Designing a minibinder for the AmbB carrier domain

A lone histidine, able both to hydrogen-bond and to lie against nonpolar side chains, sits among the leucines and arginines of a mostly helical site. The site belongs to the target, the carrier domain of the AMB antimetabolite synthetase AmbB from Pseudomonas aeruginosa.

Target sequence: LPSDPLEQALHQAWQAQLGAPPRAGQGFYAAGGDSLRAVHLLATLRQRLSRRVPLQAFAGGPATPEALLELLRQAA

Starting binder, with 69 residues and three helices: MSEEEKKLRKLVKENRKEGYNSKLMKDLLDDAKEFAKENKDDPKILKEVNEMIKIIEFAYNELKKLEQQ

Predicted starting complex, target first:
Amino acid sequence: LPSDPLEQALHQAWQAQLGAPPRAGQGFYAAGGDSLRAVHLLATLRQRLSRRVPLQAFAGGPATPEALLELLRQAA
Amino acid sequence: MSEEEKKLRKLVKENRKEGYNSKLMKDLLDDAKEFAKENKDDPKILKEVNEMIKIIEFAYNELKKLEQQ
């Protein structure tokens, strides 16, 4: 069972944007994401988690679920 | 209406459904502009973040107009 509320929030928001759960190692853009969905996902995470999730989540990096989760944890 | 404009209006519509406000978008816009400055010498990052800036700025402006009504 997922025990990490940050991971749960990421998975729910990702699925809401892309229509499928995140897969280990698969980047957001490789999964069908685009800049519009990235902005929406970033804004959703910032609002729901009250964290300043950084732009690096979707610009300049692989945007995999693992990379996003690490950035969420650092933004606490 | 262009396809880009349709997509941007969808973003604003979803933002309102989620209860977002222009302050959230302004904070995001400011962060995106700072990130672009930090990466001014990386054209691949600049291209991606500039596209995000356009999207965030549109959403900010539209939300701000709606909040003033």
């Amino acid at each position: 069972l997922p025990s990490d509320p940050l991971e749960q929030a990421l998975h729910q928001a990702w699925q809401a944007q892309l229509g499928a759960p995140p897969r280990a190692g698969q980047g957001f853009y490789a999964a069908g994401g685009d800049s519009l969905r990235a902005v929406h996902l970033l804004a959703t995470l910032r609002q729901r988690l009250s964290r300043r999730v950084p732009l690096q989540a979707f610009a300049g990096g692989p945007a995999t679920p693992e990379a996003l989760l690490e950035l969420l944890r650092q933004a606490a | 209406m262009s396809e880009e404009e349709k997509k941007l209006r969808k973003l604003v519509k979803e933002n309102r459904k989620e209860g977002y406000n222009s302050k959230l978008m302004k904070d995001l816009l400011d962060d995106a502009k700072e990130f672009a400055k930090e990466n001014k010498d990386d054209p691949k990052i600049l291209k991606e973040v500039n596209e995000m800036i356009k999207i965030i700025e549109f959403a900010y402006n539209e939300l701000k107009k709606l909040e003033q009504q």

All structures and binding effects here come from computation rather than measurement. Each step makes replacements in the parent sequence, meaning the best design so far. Residues belong to the binder unless marked as the target's.

Step 1. Problem: What follows from changing loop glycine 19 to histidine and helix 2 aspartate 31 to tryptophan? Solution: Predicted affinity is far lower, and the parent sequence stays. Asp31 forms salt bridges with target Arg46 and Arg52, while Gly19 grazes target Gln47. The variant cannot be placed reliably on the target. Losing the negative charge is a plausible cause, though the loop may also need glycine's flexibility.

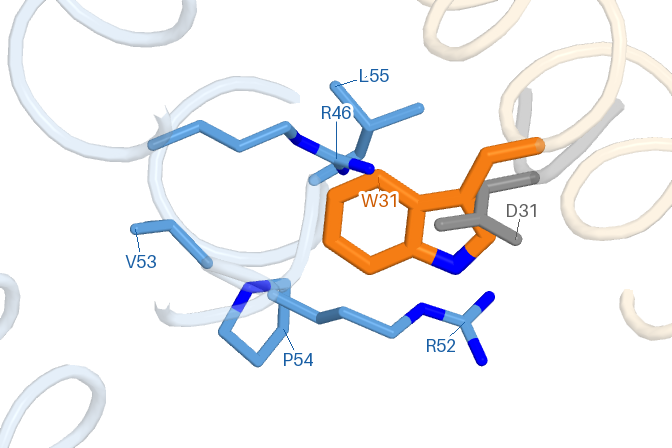
Aspartate 31 to tryptophan near target Arg46 and Arg52, with the old side chain gray, the new one orange and target residues blue. These views use one predicted model apiece and draw its polar contacts as dashes; the text follows the consensus of the predictions, so the two can differ.

Step 2. Problem: In helix 3, how do glutamate 48 to phenylalanine and glutamate 51 to leucine fare? Solution: The pair underperforms in silico and is dropped. Phe48 extends the old contact with target Ala59 to target Gly60, and Leu51 rests against target Ser35, which Glu51 only brushes. However, Ala32 and Phe35 lose target Leu55, suggesting that the added bulk disturbs neighboring packing.

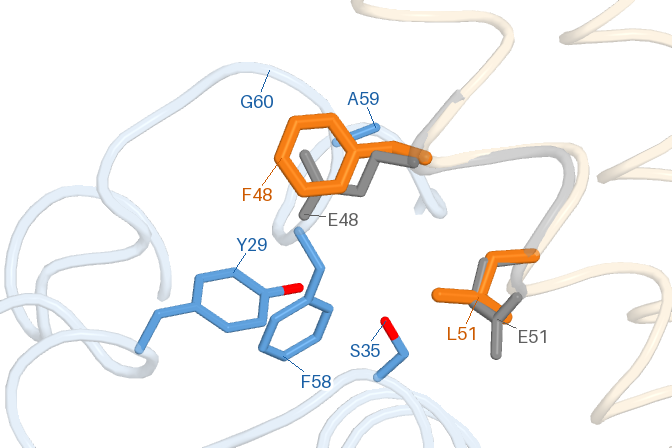
Glutamate 48 to phenylalanine and glutamate 51 to leucine, with target Ser35, Ala59 and Gly60.

Step 3. Problem: What happens on changing loop glycine 19 to serine and, in helix 2, leucine 24 to proline, aspartate 31 to glutamate and alanine 32 to methionine? Solution: The design is predicted to bind far worse and is discarded. In the parent sequence, Leu24 meets target Ala43, Ala32 meets target Leu55, and Asp31 pairs with the target arginines. No dependable arrangement emerges afterward. Glutamate keeps the charge and proline tends to break helices, so Pro24 is a suspect, but no replacement is isolated.

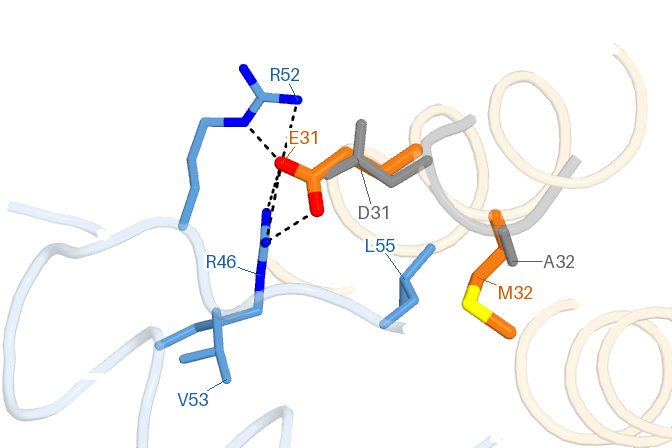
Aspartate 31 to glutamate and alanine 32 to methionine, with target Arg46, Arg52 and Leu55.

Step 4. Problem: What is the effect of tyrosine 20 to valine in the loop, with glutamate 48 to alanine in helix 3? Solution: Predicted affinity is higher, and this becomes the parent sequence. Val20 keeps tyrosine's contacts with target Ala43 and Gln47 but gives up target Thr44, which now hydrogen-bonds to Asn15 and Glu18. Ala48 still lies against target Ala59. Smaller side chains may let the helices settle closer, although the credit cannot be divided.

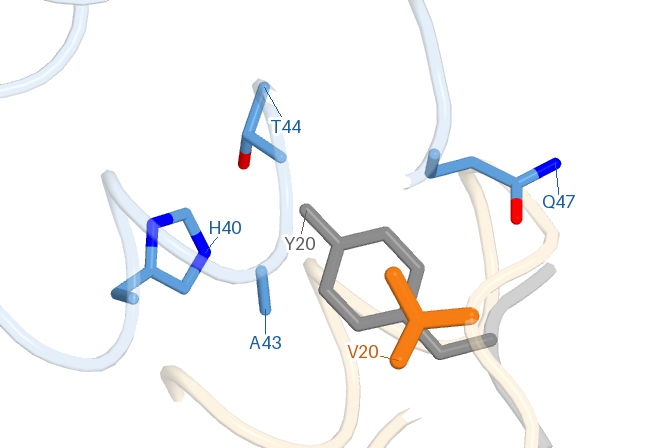
Tyrosine 20 to valine, with target His40, Ala43, Thr44 and Gln47.

Step 5. Problem: What does isoleucine 56 to leucine do in helix 3? Solution: Predicted affinity is about the same, so Ile56 stays. Both isomers touch target Val39, which suggests that this hydrophobic contact accepts either branching pattern.

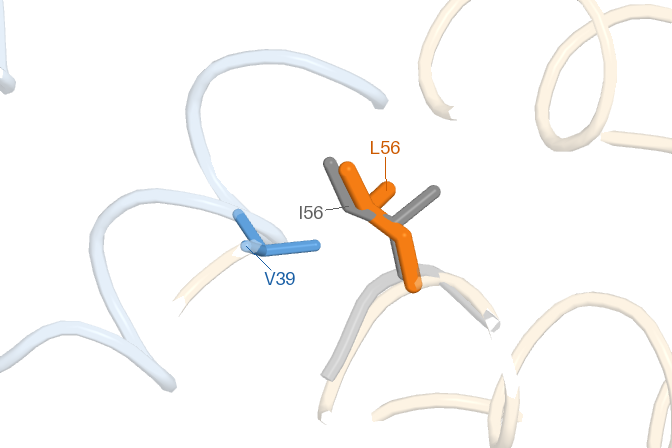
Isoleucine 56 to leucine beside target Val39.

Step 6. Problem: How does the binder respond to asparagine 15 to histidine in helix 1, plus isoleucine 45 to methionine, glutamate 51 to asparagine and methionine 52 to valine in helix 3? Solution: The set is predicted to diminish binding greatly and is dropped. His15 keeps a hydrogen bond to target His40 but loses target Thr44. Met45 sits closer to target Ala59 and Gly60, and Asn51 hydrogen-bonds to target Ser35. Whereas Met52 nestles among target Val39, Leu55 and Phe58, Val52 scarcely reaches the first two. Underfilling that hydrophobic patch may contribute.

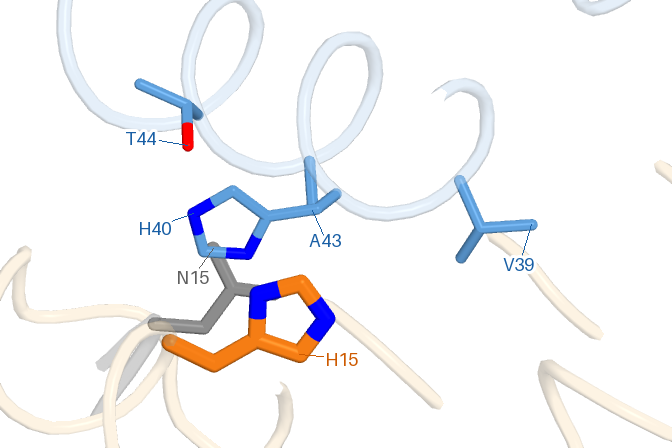
Asparagine 15 to histidine, with target His40 and Thr44.

Step 7. Problem: What comes of leucine 8 to tyrosine in helix 1 and leucine 28 to tyrosine in helix 2? Solution: The variant underperforms severely in silico, leaving the parent sequence in place. Tyr8 retains target Leu36. Tyr28 keeps target Leu42 and Arg46, adds target Ala43 and Leu55, and hydrogen-bonds to the target backbone. Meanwhile, Asn15 and Glu18 lose their hydrogen bonds to target Thr44. The rings may shift the binder at a cost that outweighs their local gains.

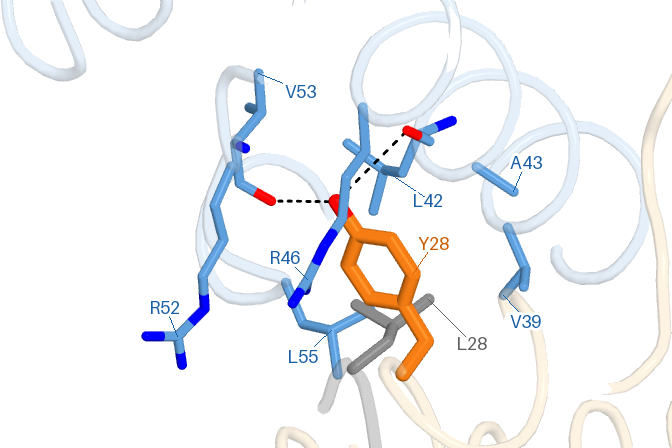
Leucine 28 to tyrosine, with target Leu42, Arg46, Val53 and Leu55.

Step 8. Problem: What results from lysine 23 to glutamate, leucine 28 to methionine and phenylalanine 35 to leucine in helix 2, with asparagine 61 to glutamate in helix 3? Solution: The design is predicted to bind about equally well and is not adopted. Positions 23 and 61 make no lasting target contact in either form. Met28 adds target Ala43 and Leu35 adds target Leu55, but Met52 loses target Phe58, so gains and losses may cancel.

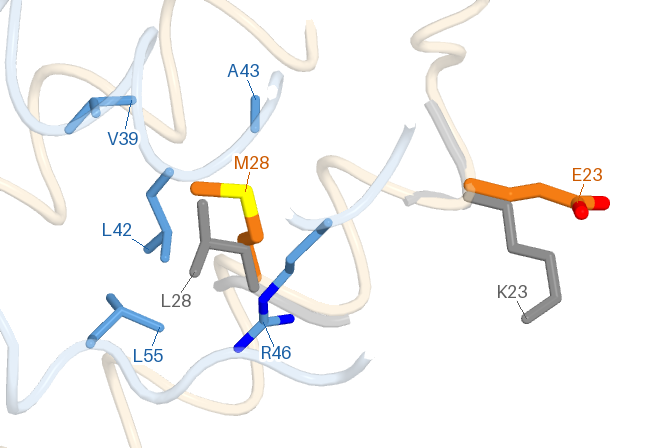
Leucine 28 to methionine and lysine 23 to glutamate, with target Leu42, Ala43 and Arg46.

Step 9. Problem: How do asparagine 15 to tyrosine and glutamate 18 to asparagine in helix 1 fare alongside leucine 24 to tryptophan and aspartate 31 to tyrosine in helix 2? Solution: Predicted affinity is much lower, and none is kept. The parent sequence links Asn15 to target His40 and Thr44, Glu18 to target Arg48, and Leu24 and Asp31 to target Arg46. The new complex is too uncertain to describe. Removing acids that face arginines and adding large rings could both be responsible.

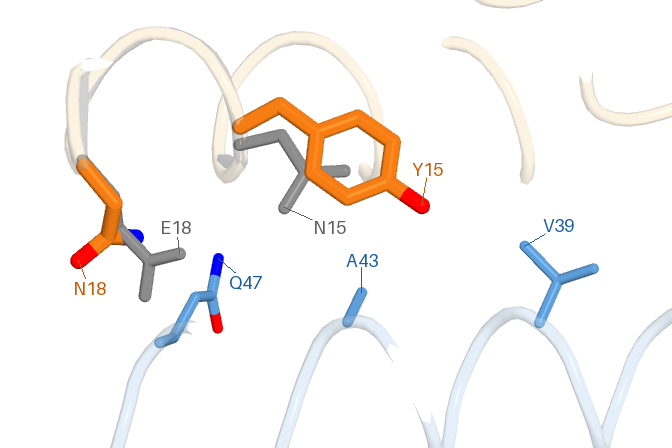
Asparagine 15 to tyrosine and glutamate 18 to asparagine near target Val39, Ala43 and Gln47, with the old binder overlaid on the new pose.

Step 10. Problem: What does methionine 52 to leucine do in helix 3? Solution: It is predicted to boost binding slightly and enters the parent sequence. Leu52 keeps target Phe58 while trading target Val39 and Leu55 for target Ser35 and Ala59. Elsewhere, Lys7 gains a salt bridge with target Asp34. Leucine is longer than valine and less flexible than methionine, which may suit this patch.

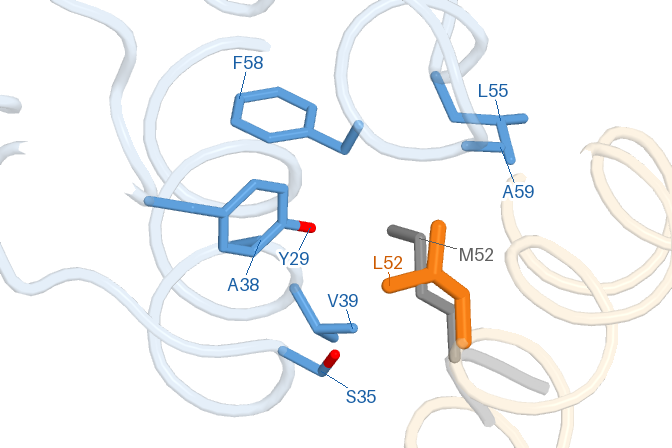
Methionine 52 to leucine, with target Ser35, Val39, Leu55, Phe58 and Ala59.

Step 11. Problem: What follows from lysine 6 to arginine in helix 1 and glutamate 34 to alanine in helix 2? Solution: Predicted affinity is essentially unchanged, and the parent sequence stands. Neither position engages the target consistently, before or after. The salt bridge from Lys7 to target Asp34 disappears, hinting that it contributes little.

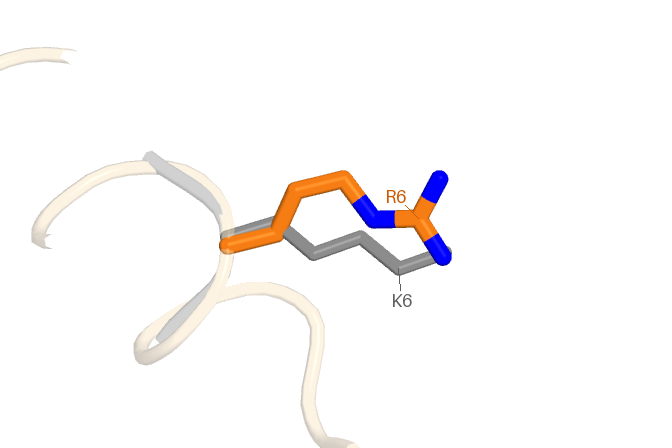
Lysine 6 to arginine, with no target residue near enough to draw.

Step 12. Problem: What is the effect of lysine 7 to arginine and asparagine 15 to leucine in helix 1, aspartate 27 to glutamate in helix 2, and isoleucine 45 to alanine in helix 3? Solution: The variant slightly outperforms the parent sequence in silico and succeeds it. Arg7 preserves the contacts with target Asp34 and Leu36, while positions 27 and 45 remain marginal. Leu15 gives up hydrogen bonds to target His40 and Thr44, but Glu14 and Glu18 now engage that histidine, and Phe35 regains target Leu55. Glu18 also loses target Arg48. These exchanges reveal no single cause.

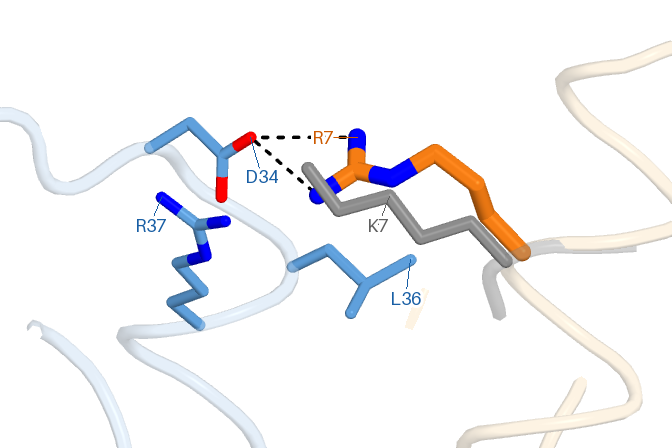
Lysine 7 to arginine, with target Asp34, Leu36 and Arg37.

Step 13. Problem: What happens with arginine 7 to alanine in helix 1 and glutamate 51 to histidine in helix 3? Solution: Predicted binding stays about level, and neither is retained. Ala7 loses the salt bridge to target Asp34, and His51 loses the hydrogen bond to target Ser35. Both links appear dispensable, though removing Arg7 may also relieve repulsion from target Arg37.

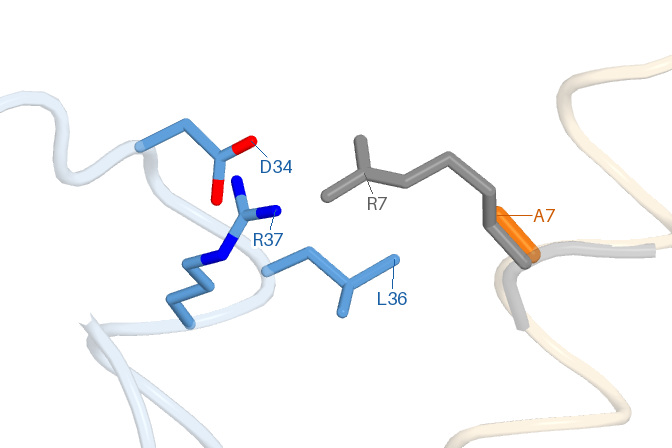
Arginine 7 to alanine, with target Asp34, Leu36 and Arg37.

Step 14. Problem: What comes of arginine 7 to histidine and glutamate 14 to histidine in helix 1, leucine 28 to valine in helix 2, and alanine 45 to leucine in helix 3? Solution: In silico the variant roughly matches the parent sequence, which stays. His7 loses target Asp34 but keeps target Leu36. His14 and Val28 preserve contact with target His40 and Arg46, respectively, and Leu45 leans more fully on target Ala59. The retained packing may explain the tolerance.

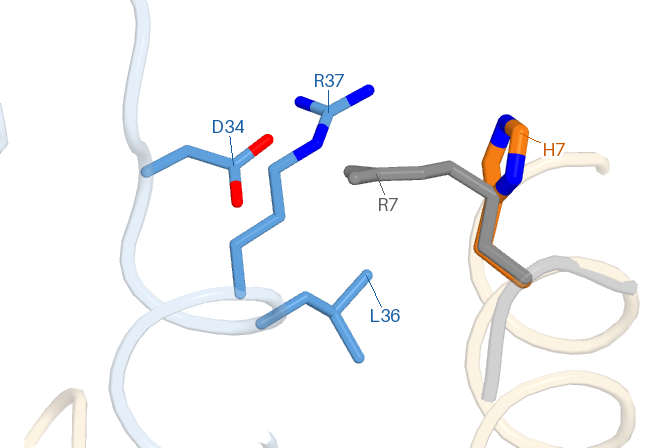
Arginine 7 to histidine, with target Asp34, Leu36 and Arg37.

Step 15. Problem: How does the binder respond to arginine 16 to histidine in helix 1, phenylalanine 35 to leucine in helix 2, and isoleucine 55 to valine and asparagine 61 to glutamate in helix 3? Solution: Predicted affinity hardly moves, so the set is left behind. Positions 16 and 61 have no stable target partner. Leu35 still covers target Leu55, Gln56 and Ala59, and Val55 still meets target Ser35, Leu36 and Val39. Somewhat smaller nonpolar side chains seem sufficient here.

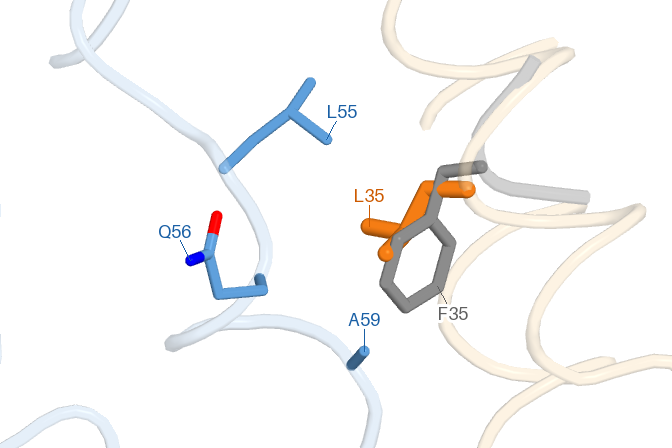
Phenylalanine 35 to leucine, with target Leu55, Gln56 and Ala59.

Step 16. Problem: What results from glutamate 18 to tyrosine in helix 1 and phenylalanine 35 to arginine in helix 2? Solution: The design is predicted to bind about as well and is not carried forward. Tyr18 exchanges hydrogen bonds with target His40 and Thr44 for packing against them. Arg35 loses target Ala59 but keeps target Leu55 and Gln56, hydrogen-bonding to the latter. One kind of contact may compensate for another.

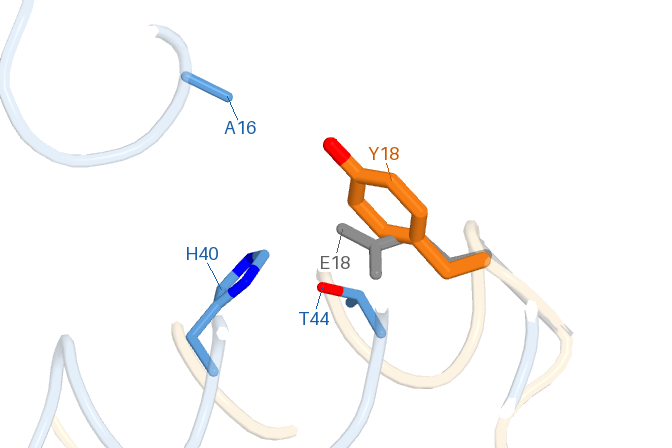
Glutamate 18 to tyrosine, with target Ala16, His40 and Thr44.

The best design overall comes from step 12 and also carries the replacements from steps 4 and 10. It is predicted to bind far better than the starting binder, with a confidently modelled interface.

Final sequence: MSEEEKRLRKLVKELRKEGVNSKLMKELLDDAKEFAKENKDDPKALKAVNELIKIIEFAYNELKKLEQQ

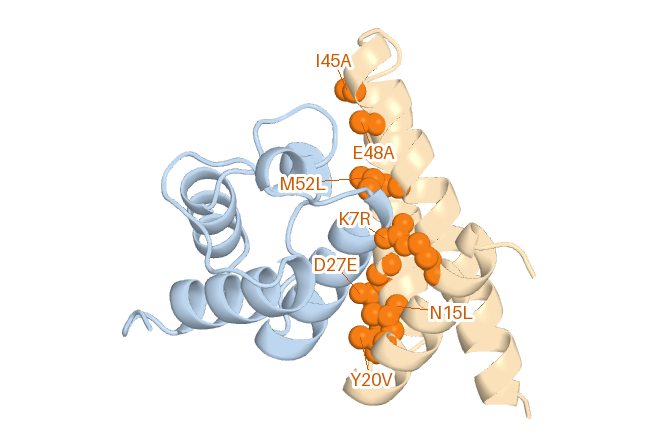
The final complex, with the target pale blue, the binder pale orange and side chains that differ from the start as orange spheres.

The predictions favor a nonpolar core on this target. Leu8 and Leu11 cover target Leu36, Leu24 lies against target Ala43 and Arg46, and Leu52, Ile55 and Ile56 gather around target Val39. Leucine at position 52, which also reaches target Phe58, gives the only isolated gain, a slight one. Small side chains at positions 20 and 48 are favored as a pair. Around this core, Asp31 pairs with target Arg46 and Arg52, and Glu18 hydrogen-bonds to target His40 and Thr44, though positions 7, 14, 18 and 35 accept quite different chemistry.

The predictions argue against replacing Asp31 or Gly19, putting proline or tryptophan at position 24, shortening position 52 to valine, and placing aromatic rings at positions 8, 15, 28 or 48. Each warning is an inference from combined replacements. Overall, they favor closely fitting aliphatic side chains and an aspartate facing the target arginines over extra contacts made through bulk.